# Greasy Pocket, Acidic Rim: Fitting a Helical Binder to a BrnT Toxin

How does one small protein hold a surface that asks for two kinds of chemistry at once? Part of this site is a hollow lined with aromatic and aliphatic side chains, which favors greasy partners that fill space. Beside it runs a helix rich in acidic residues, which favors positive charge. A loop with a proline and exposed backbone closes the edge. A binder must serve all three with side chains from only a few helical turns.

The target is a BrnT family toxin from Candidatus Blackburnbacteria; such toxins are typically paired with an antitoxin that neutralizes them. Its sequence is: MPKPVDLSTIEGFDWDEANTIHIAKHNVDPKEAEEVFFDPRYKTIDDPKHSKTEERFVVYGKTGTERLLTVVFTVRSRKFRVVSARDMNREERRLYGKET

The binder is a 78-residue minibinder, and it begins as: DDKFRFIAVNLELVSLKNYEAKNYSEAKRTLRVLNMMEEFVDQLPKEPRYKEAKKKIDYYKKKYKRKVKYFKKLEALQ

Predicted structure:
Amino acid sequence: MPKPVDLSTIEGFDWDEANTIHIAKHNVDPKEAEEVFFDPRYKTIDDPKHSKTEERFVVYGKTGTERLLTVVFTVRSRKFRVVSARDMNREERRLYGKET
Amino acid sequence: DDKFRFIAVNLELVSLKNYEAKNYSEAKRTLRVLNMMEEFVDQLPKEPRYKEAKKKIDYYKKKYKRKVKYFKKLEALQ
């Protein structure tokens, strides 16, 4: 039986050329994607299409430059790995702005 | 959810030990990030680990308020 991931051992973000270039297509740099985690009003959604090999998490949040991003990440080898980061679309901005 | 956010806060605080903003834009962005982290941590229960993070955030906020003023003056001279 696989052990649950121990989040207390997370040691950083996992950046390499592949994911950095991928988000650069949306004019997002790694620091912007990381900053979403600090947004006191960030929202999460369930990702029903998560991969069989890794659970994926989707968050909506604001960066330190007030940019509104949708960020998809996984937890891998004790690191957060950002898979995708782009500007929120209109519906995502609407959901982000709603009170919960 | 909170499990990832507080971990990310601690990772940022560790990274700030060896980070040095190079200009006004970077210093201002760093201060904004610290304000965001503070607002989030202030929403958490009053526990020693969160109080310790708040103290570190306060330390860096004071440091970066000075850096923002410094770089603003420096860049105004150019």

Both the structures and the outcomes here are computed from models of the interface, not measured at the bench.

On the target, Leu7, Phe37, Phe57, Phe73 and Phe80 line the greasy hollow. Glu34 and Glu35 lie on the acidic helix, with Phe38 close by, and Asp39, Pro40 and Tyr42 form the edge. The binder meets them with its first two helices. Each mutant below is compared with the working design, meaning the best one so far.

## F4N + V33L

Binder Phe4, on helix 1, sits in the hollow against target Leu7, Phe37, Phe57, Phe73, Val75 and Phe80. Binder Val33, on helix 2, rests on Glu35 and Phe38. What happens when Phe4 becomes asparagine and Val33 becomes leucine?

The pair is predicted to be deleterious, so the working design stays as it is. The mutant's contacts cannot be read reliably. A likely reason is that asparagine puts a polar group where the pocket is greasy, though the two changes are not separated here.

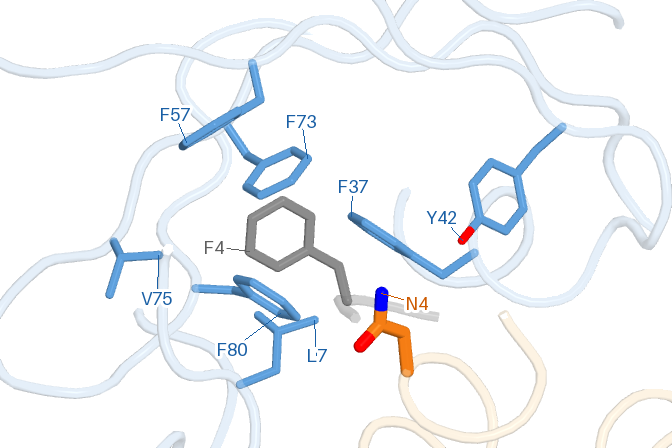
F4N, with the old side chain in gray, the new one in orange and target residues, including Leu7, Phe37, Phe57, Phe73 and Phe80, in blue. In every panel, a dashed line is a polar contact in that particular model; the discussion ignores those that don't recur across predictions.

## R49K

Binder Arg49 is on helix 3 and has no lasting contact with the target. Lysine keeps the positive charge. Does so mild a swap, so far from the action, matter?

This mutant is predicted to be deleterious, and Arg49 stays. With no contact before the change and no dependable model after it, the interface offers no explanation.

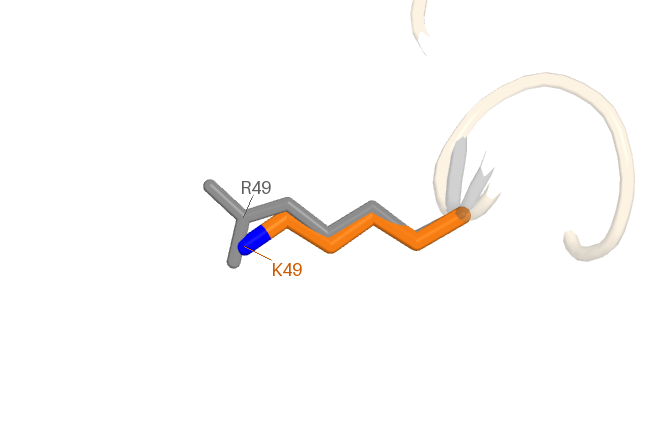
R49K laid onto the earlier design's pose, with no target residue close enough to be drawn.

## I7F

Binder Ile7, on helix 1, nestles against target Leu7, Ile10 and Phe80. Phenylalanine is also greasy, but larger. Is there room for a ring?

The change is predicted to be deleterious and is not kept. The new ring has no reliably modelled position; perhaps its extra size is hard to fit among neighbors that already suit isoleucine.

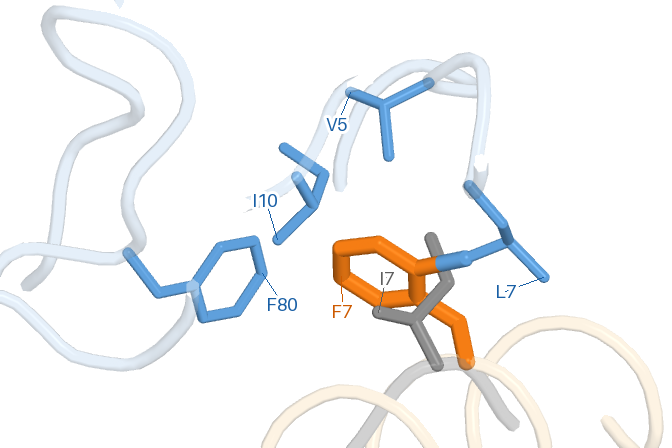
I7F beside target Val5, Leu7, Ile10 and Phe80.

## F40Y + Q43F

Toward the end of helix 2, binder Phe40 lies on target Pro40, while Gln43 only grazes that same proline. One change adds a hydroxyl to the ring at 40; the other puts a new ring at 43. Would more aromatic surface grip the proline better?

Together they are predicted to be deleterious, and neither is adopted. The model gives no firm contacts for the new side chains, so the share of each change, and the cause, remain open.

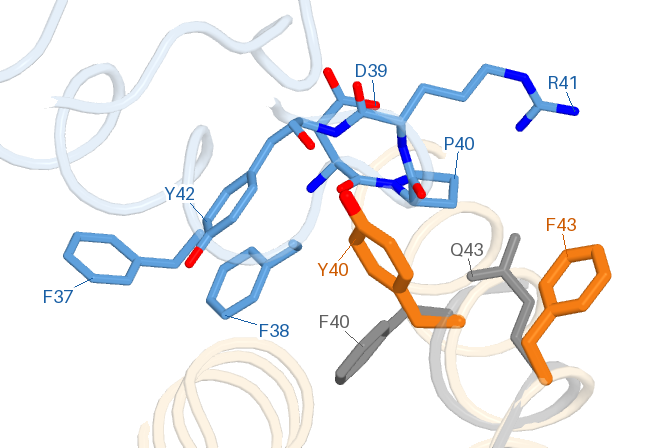
F40Y and Q43F laid onto the earlier design's pose, near target residues including Asp39, Pro40 and Tyr42.

## R5N

Binder Arg5, on helix 1, reaches the edge loop: its side chain hydrogen-bonds to the backbone of target Asp39 and Pro40 and rests on Pro40 and Tyr42. Asparagine can hydrogen-bond too, but it is shorter and uncharged. Can it do the same job?

The swap is predicted to be deleterious, so Arg5 remains. The mutant's interface is not modelled with confidence, but asparagine may simply be too short to reach what arginine reaches.

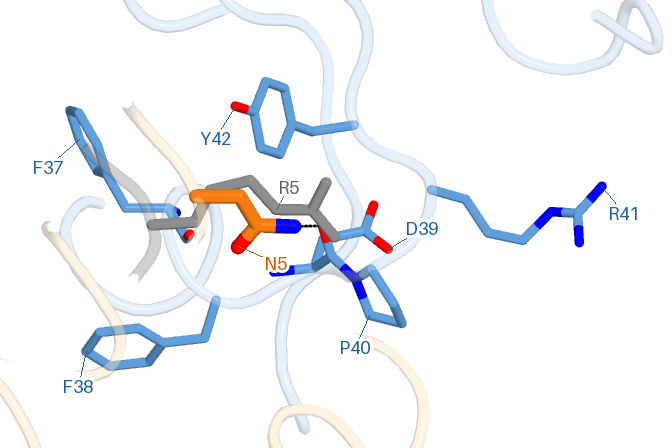
R5N near target Phe37, Phe38, Asp39, Pro40, Arg41 and Tyr42.

## A8G + F40W

Binder Ala8, on helix 1, touches target Phe37 and Phe38 with its small methyl group, and Phe40 covers Pro40. This mutant trims the first to glycine and enlarges the second to tryptophan. Does a bigger ring make up for a missing methyl?

The combination is predicted to be deleterious, and the working design is unchanged. No dependable contacts emerge for either residue. Glycine's loss of greasy surface, and the looser helix it tends to give, may contribute, but tryptophan's part cannot be separated.

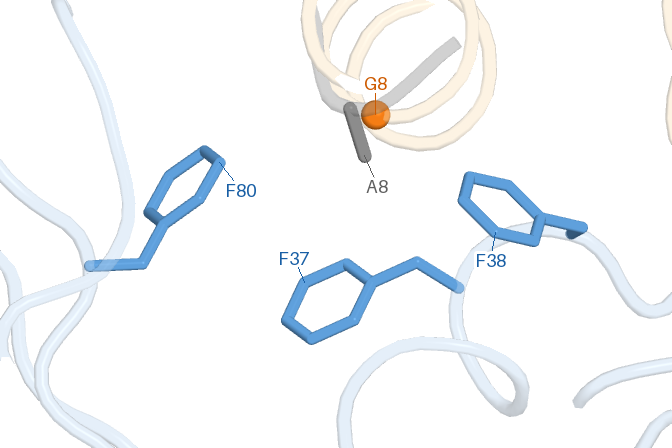
A8G laid onto the earlier design's pose, beside target Phe37, Phe38 and Phe80.

## F4D

Back to the hollow, where binder Phe4 still meets Leu7, Phe37, Phe57, Phe73, Val75 and Phe80 of the target. Now a single change puts aspartate there. How does a negative charge fare among so many greasy neighbors?

It is predicted to be deleterious, and Phe4 is kept. The model does not settle on a trustworthy arrangement, but burying a charge against aromatic and aliphatic side chains is a plausible cost.

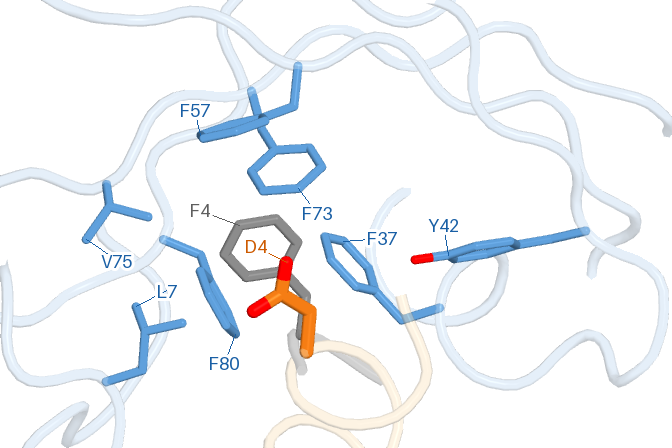
F4D laid onto the earlier design's pose, among target residues including Leu7, Phe37, Phe57, Phe73 and Phe80.

## V33I

Binder Val33 lies over target Glu35 and Phe38. Isoleucine is just one carbon larger and equally greasy. Is a little more surface worth having?

This change is predicted to be deleterious, so valine stays for now. The new contacts are uncertain; one possibility is that extra greasy bulk gains little beside an acidic residue such as Glu35.

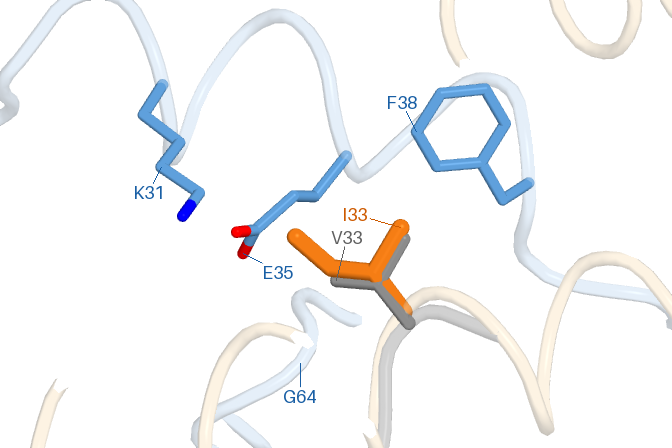
V33I laid onto the earlier design's pose, near target Lys31, Glu35, Phe38 and Gly64.

## D1S + V33R

Binder Asp1, in the loop before helix 1, makes a hydrogen bond through its backbone to target Tyr42, and Val33 still covers Glu35 and Phe38. Serine replaces the first and arginine the second. What does a long, positive side chain do at 33?

The pair is predicted to be beneficial, and both changes enter the working design. Ser1 now only brushes Tyr42 and Thr44. Arg33 forms salt bridges with Glu34 and Glu35, hydrogen-bonds to the backbone of Lys31 and still lies against Phe38, despite sitting near the like charge of Lys31. Its match to the acidic helix is the likelier source of the gain, though the changes are not tested apart.

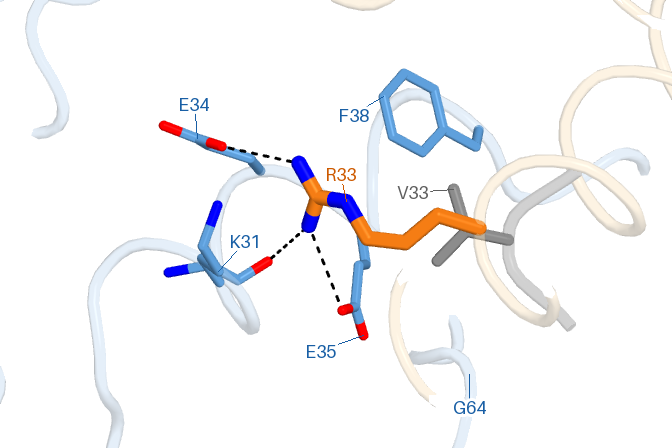
V33R with target Lys31, Glu34, Glu35, Phe38 and Gly64.

## S1N + V9I

Ser1 of the binder now has only a weak touch on Tyr42 and Thr44, while Val9, on helix 1, rests on target Phe38. The mutant carries asparagine at 1 and isoleucine at 9. Can these light contacts be strengthened?

Together the changes are predicted to be deleterious, and neither is carried forward. Asn1 has no lasting contact, Ile9 stays on Phe38 much as valine did, and binder Met36 no longer touches Glu35. These small losses may matter, but they do not assign blame to either change.

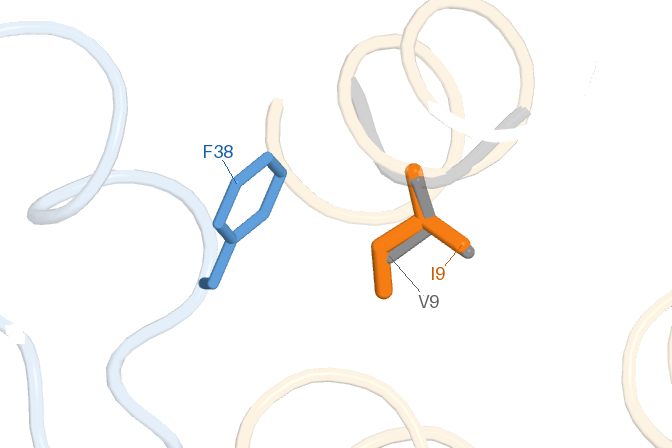
V9I beside target Phe38.

## F4S + V9I

Binder Phe4 still fills the hollow formed by Leu7, Phe37, Phe57, Phe73 and Phe80, and Val9 lies on Phe38. Here serine takes position 4 and isoleucine takes 9. Could a small side chain succeed in the hollow?

The mutant is predicted to be strongly deleterious, and the working design keeps Phe4 and Val9. Its contacts are not resolved with confidence. Serine is both small and polar, so it probably leaves the greasy hollow poorly filled, though V9I may add to the loss.

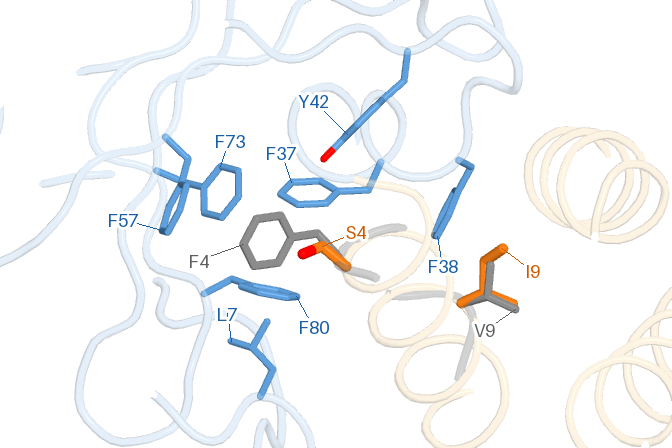
F4S and V9I laid onto the earlier design's pose, with target residues including Leu7, Phe37, Phe38, Phe57 and Phe80.

## L11I + E39A

Binder Leu11, on helix 1, touches target Glu11, Gly12, Phe13 and Phe80. Glu39, on helix 2, rests on Pro40. Isoleucine at 11 only reshapes the greasy side chain, while alanine at 39 removes a negative charge. How much can such modest changes do?

The pair is predicted to be strongly beneficial, and both changes join the working design. Yet Ile11 keeps the same neighbors, and Ala39 has only a faint touch on Pro40. The contacts therefore do not explain so large a gain, or show which change supplies it.

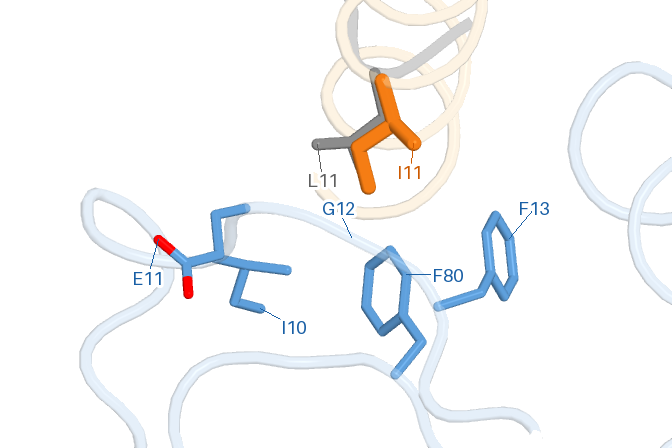
L11I with target Ile10, Glu11, Gly12, Phe13 and Phe80.

## R29Q

Binder Arg29, on helix 2, forms salt bridges with target Asp29 and Glu35 and lies along Lys31. Glutamine is long and polar but carries no charge. Is length enough?

The change is predicted to be strongly deleterious, so Arg29 stays. No reliable picture of Gln29's contacts is available, but a neutral side chain cannot replace the two salt bridges, which is a likely reason for the loss.

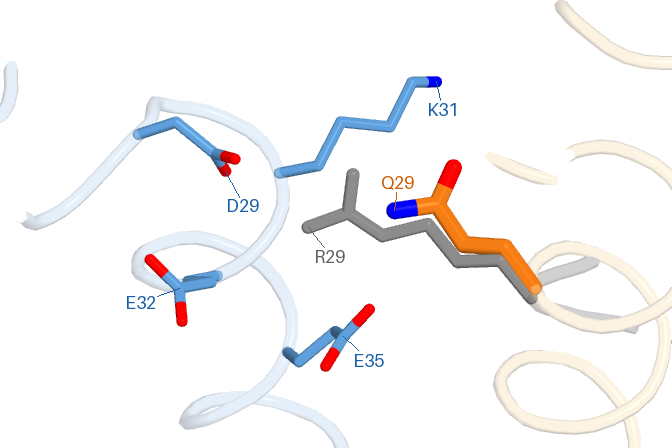
R29Q near target Asp29, Lys31, Glu32 and Glu35.

## I7Y + M36V

Binder Ile7 touches Leu7, Ile10 and Phe80. Across on helix 2, Met36 spreads over target Glu35, Phe38, Asp39, Thr63 and Gly64. This mutant enlarges the first to tyrosine and shortens the second to valine. Can the interface absorb both?

It is predicted to be strongly deleterious, and both original residues remain. The modelled contacts are too uncertain to interpret. Bulk at 7 and lost reach at 36 could each hurt, but the test does not divide the cost.

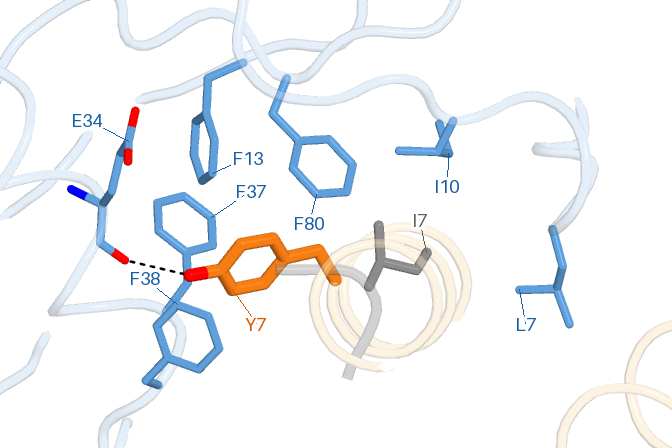
I7Y with target residues including Leu7, Ile10, Phe13, Phe37 and Phe80.

## R5Q + E12G

Binder Arg5 now rests on target Phe37 and Tyr42 and hydrogen-bonds to the backbone of Asp39 and Pro40. Glu12, farther along helix 1, lies on Phe38 but close to the like charge of Glu34. Glutamine replaces Arg5 and glycine replaces Glu12. Does removing that second negative charge help?

As a pair, the changes are predicted to be deleterious, and neither is kept. Gln5 hydrogen-bonds to the backbone of Phe37 and Asp39 and still touches Phe37 and Tyr42. Gly12 has no lasting contact, and Ala8 leaves Phe38. The lost surface over Phe38 may outweigh any relief from the like charges.

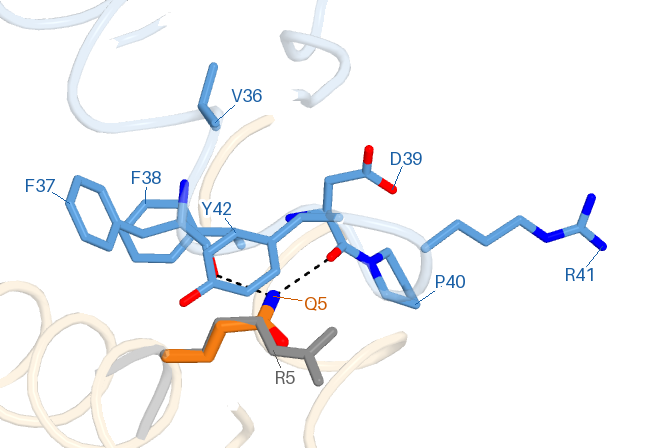
R5Q near target residues including Phe37, Asp39, Pro40 and Tyr42.

## R5Q

Now the same change at position 5 stands alone, with Glu12 left in place. Arg5 again starts with its hold on the backbone of Asp39 and Pro40 and its contacts with Phe37 and Tyr42. What does glutamine do by itself?

It is predicted to be beneficial, and Gln5 enters the working design. It hydrogen-bonds to the backbone of Phe37 and Asp39 and keeps its contacts with Phe37 and Tyr42, although Ala8 again leaves Phe38. Glutamine's length and polarity seem to suit this edge without a charge. The comparison also isolates E12G as costly when added to R5Q.

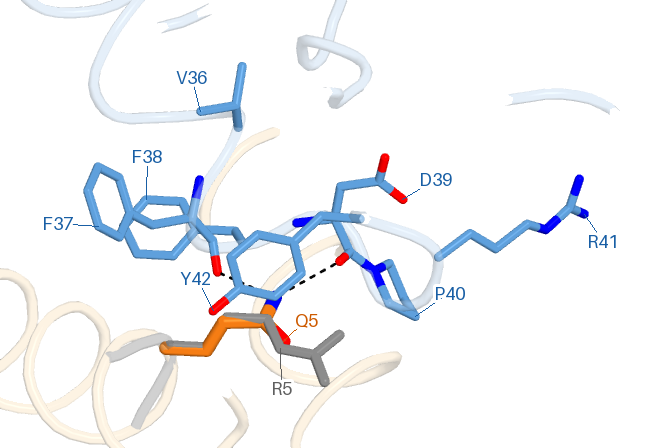
R5Q on its own, near target residues including Phe37, Asp39, Pro40 and Tyr42.

## Q43I

Binder Gln43, late on helix 2, now rests on target Pro40. Isoleucine trades its polar end for a branched, greasy side chain. Does the proline prefer that?

The change is predicted to be neutral, and the working design keeps Gln43. Ile43 lies on Pro40 just as glutamine does, so either side chain seems able to cover this spot.

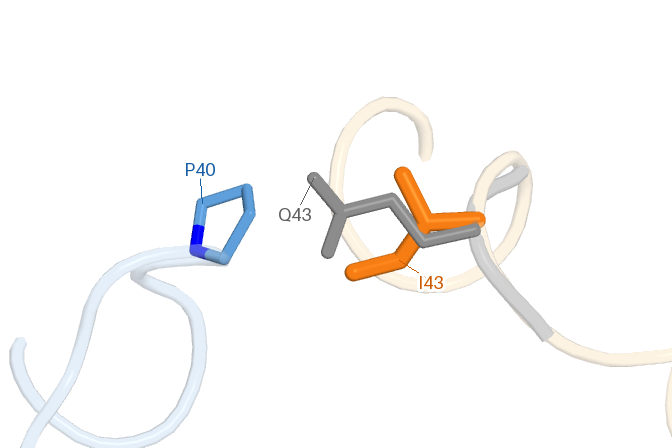
Q43I beside target Pro40.

## The design that remains

The best design carries D1S, R5Q, L11I, V33R and E39A, and together they are predicted to be strongly beneficial relative to the start. Its sequence is: SDKFQFIAVNIELVSLKNYEAKNYSEAKRTLRRLNMMEAFVDQLPKEPRYKEAKKKIDYYKKKYKRKVKYFKKLEALQ

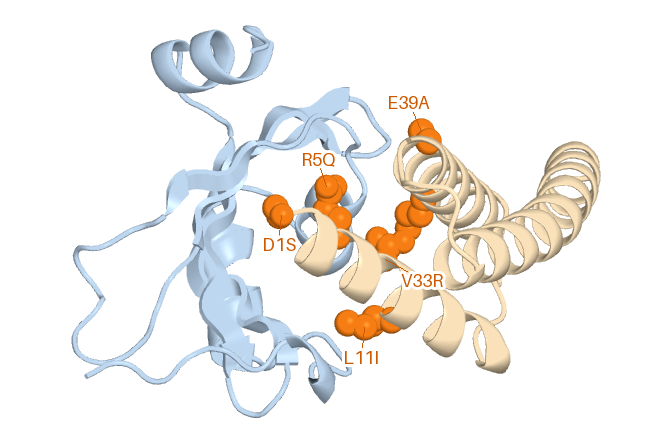
The whole final complex, with the target in pale blue, the binder in pale orange and the side chains that differ from the start as orange spheres.

## What this target wants from a binder

The predictions favor a greasy core on helix 1. Position 4 wants phenylalanine in the hollow around target Phe37, Phe57 and Phe73; asparagine, aspartate and serine all fare worse there, though only aspartate is tested alone. Position 7 favors isoleucine over a larger ring, with I7F the clean test. Position 11 accepts isoleucine, but its share of the gain with E39A is unknown.

Facing the acidic helix, the predictions favor arginine at 29 and 33, where it pairs with Asp29, Glu34 and Glu35. Losing the charge at 29 is costly, and greasy substitutes at 33 do not help. At the edge, position 5 favors glutamine, long enough to hydrogen-bond to the target's backbone; shorter asparagine fares worse in the earlier design.

Elsewhere, keeping Glu12 is favored over glycine, despite nearby Glu34. Met36 and Phe40 cover useful surface, but their replacements are tested only in pairs, so the preference is tentative. Position 43 tolerates glutamine or isoleucine. Arg49 is a reminder of what contacts can miss: even a conservative change there is predicted to hurt, for no visible reason. Above all, the predictions advise against polar or charged groups in the greasy hollow, oversized rings at 7, and loss of positive charge beside the acidic helix.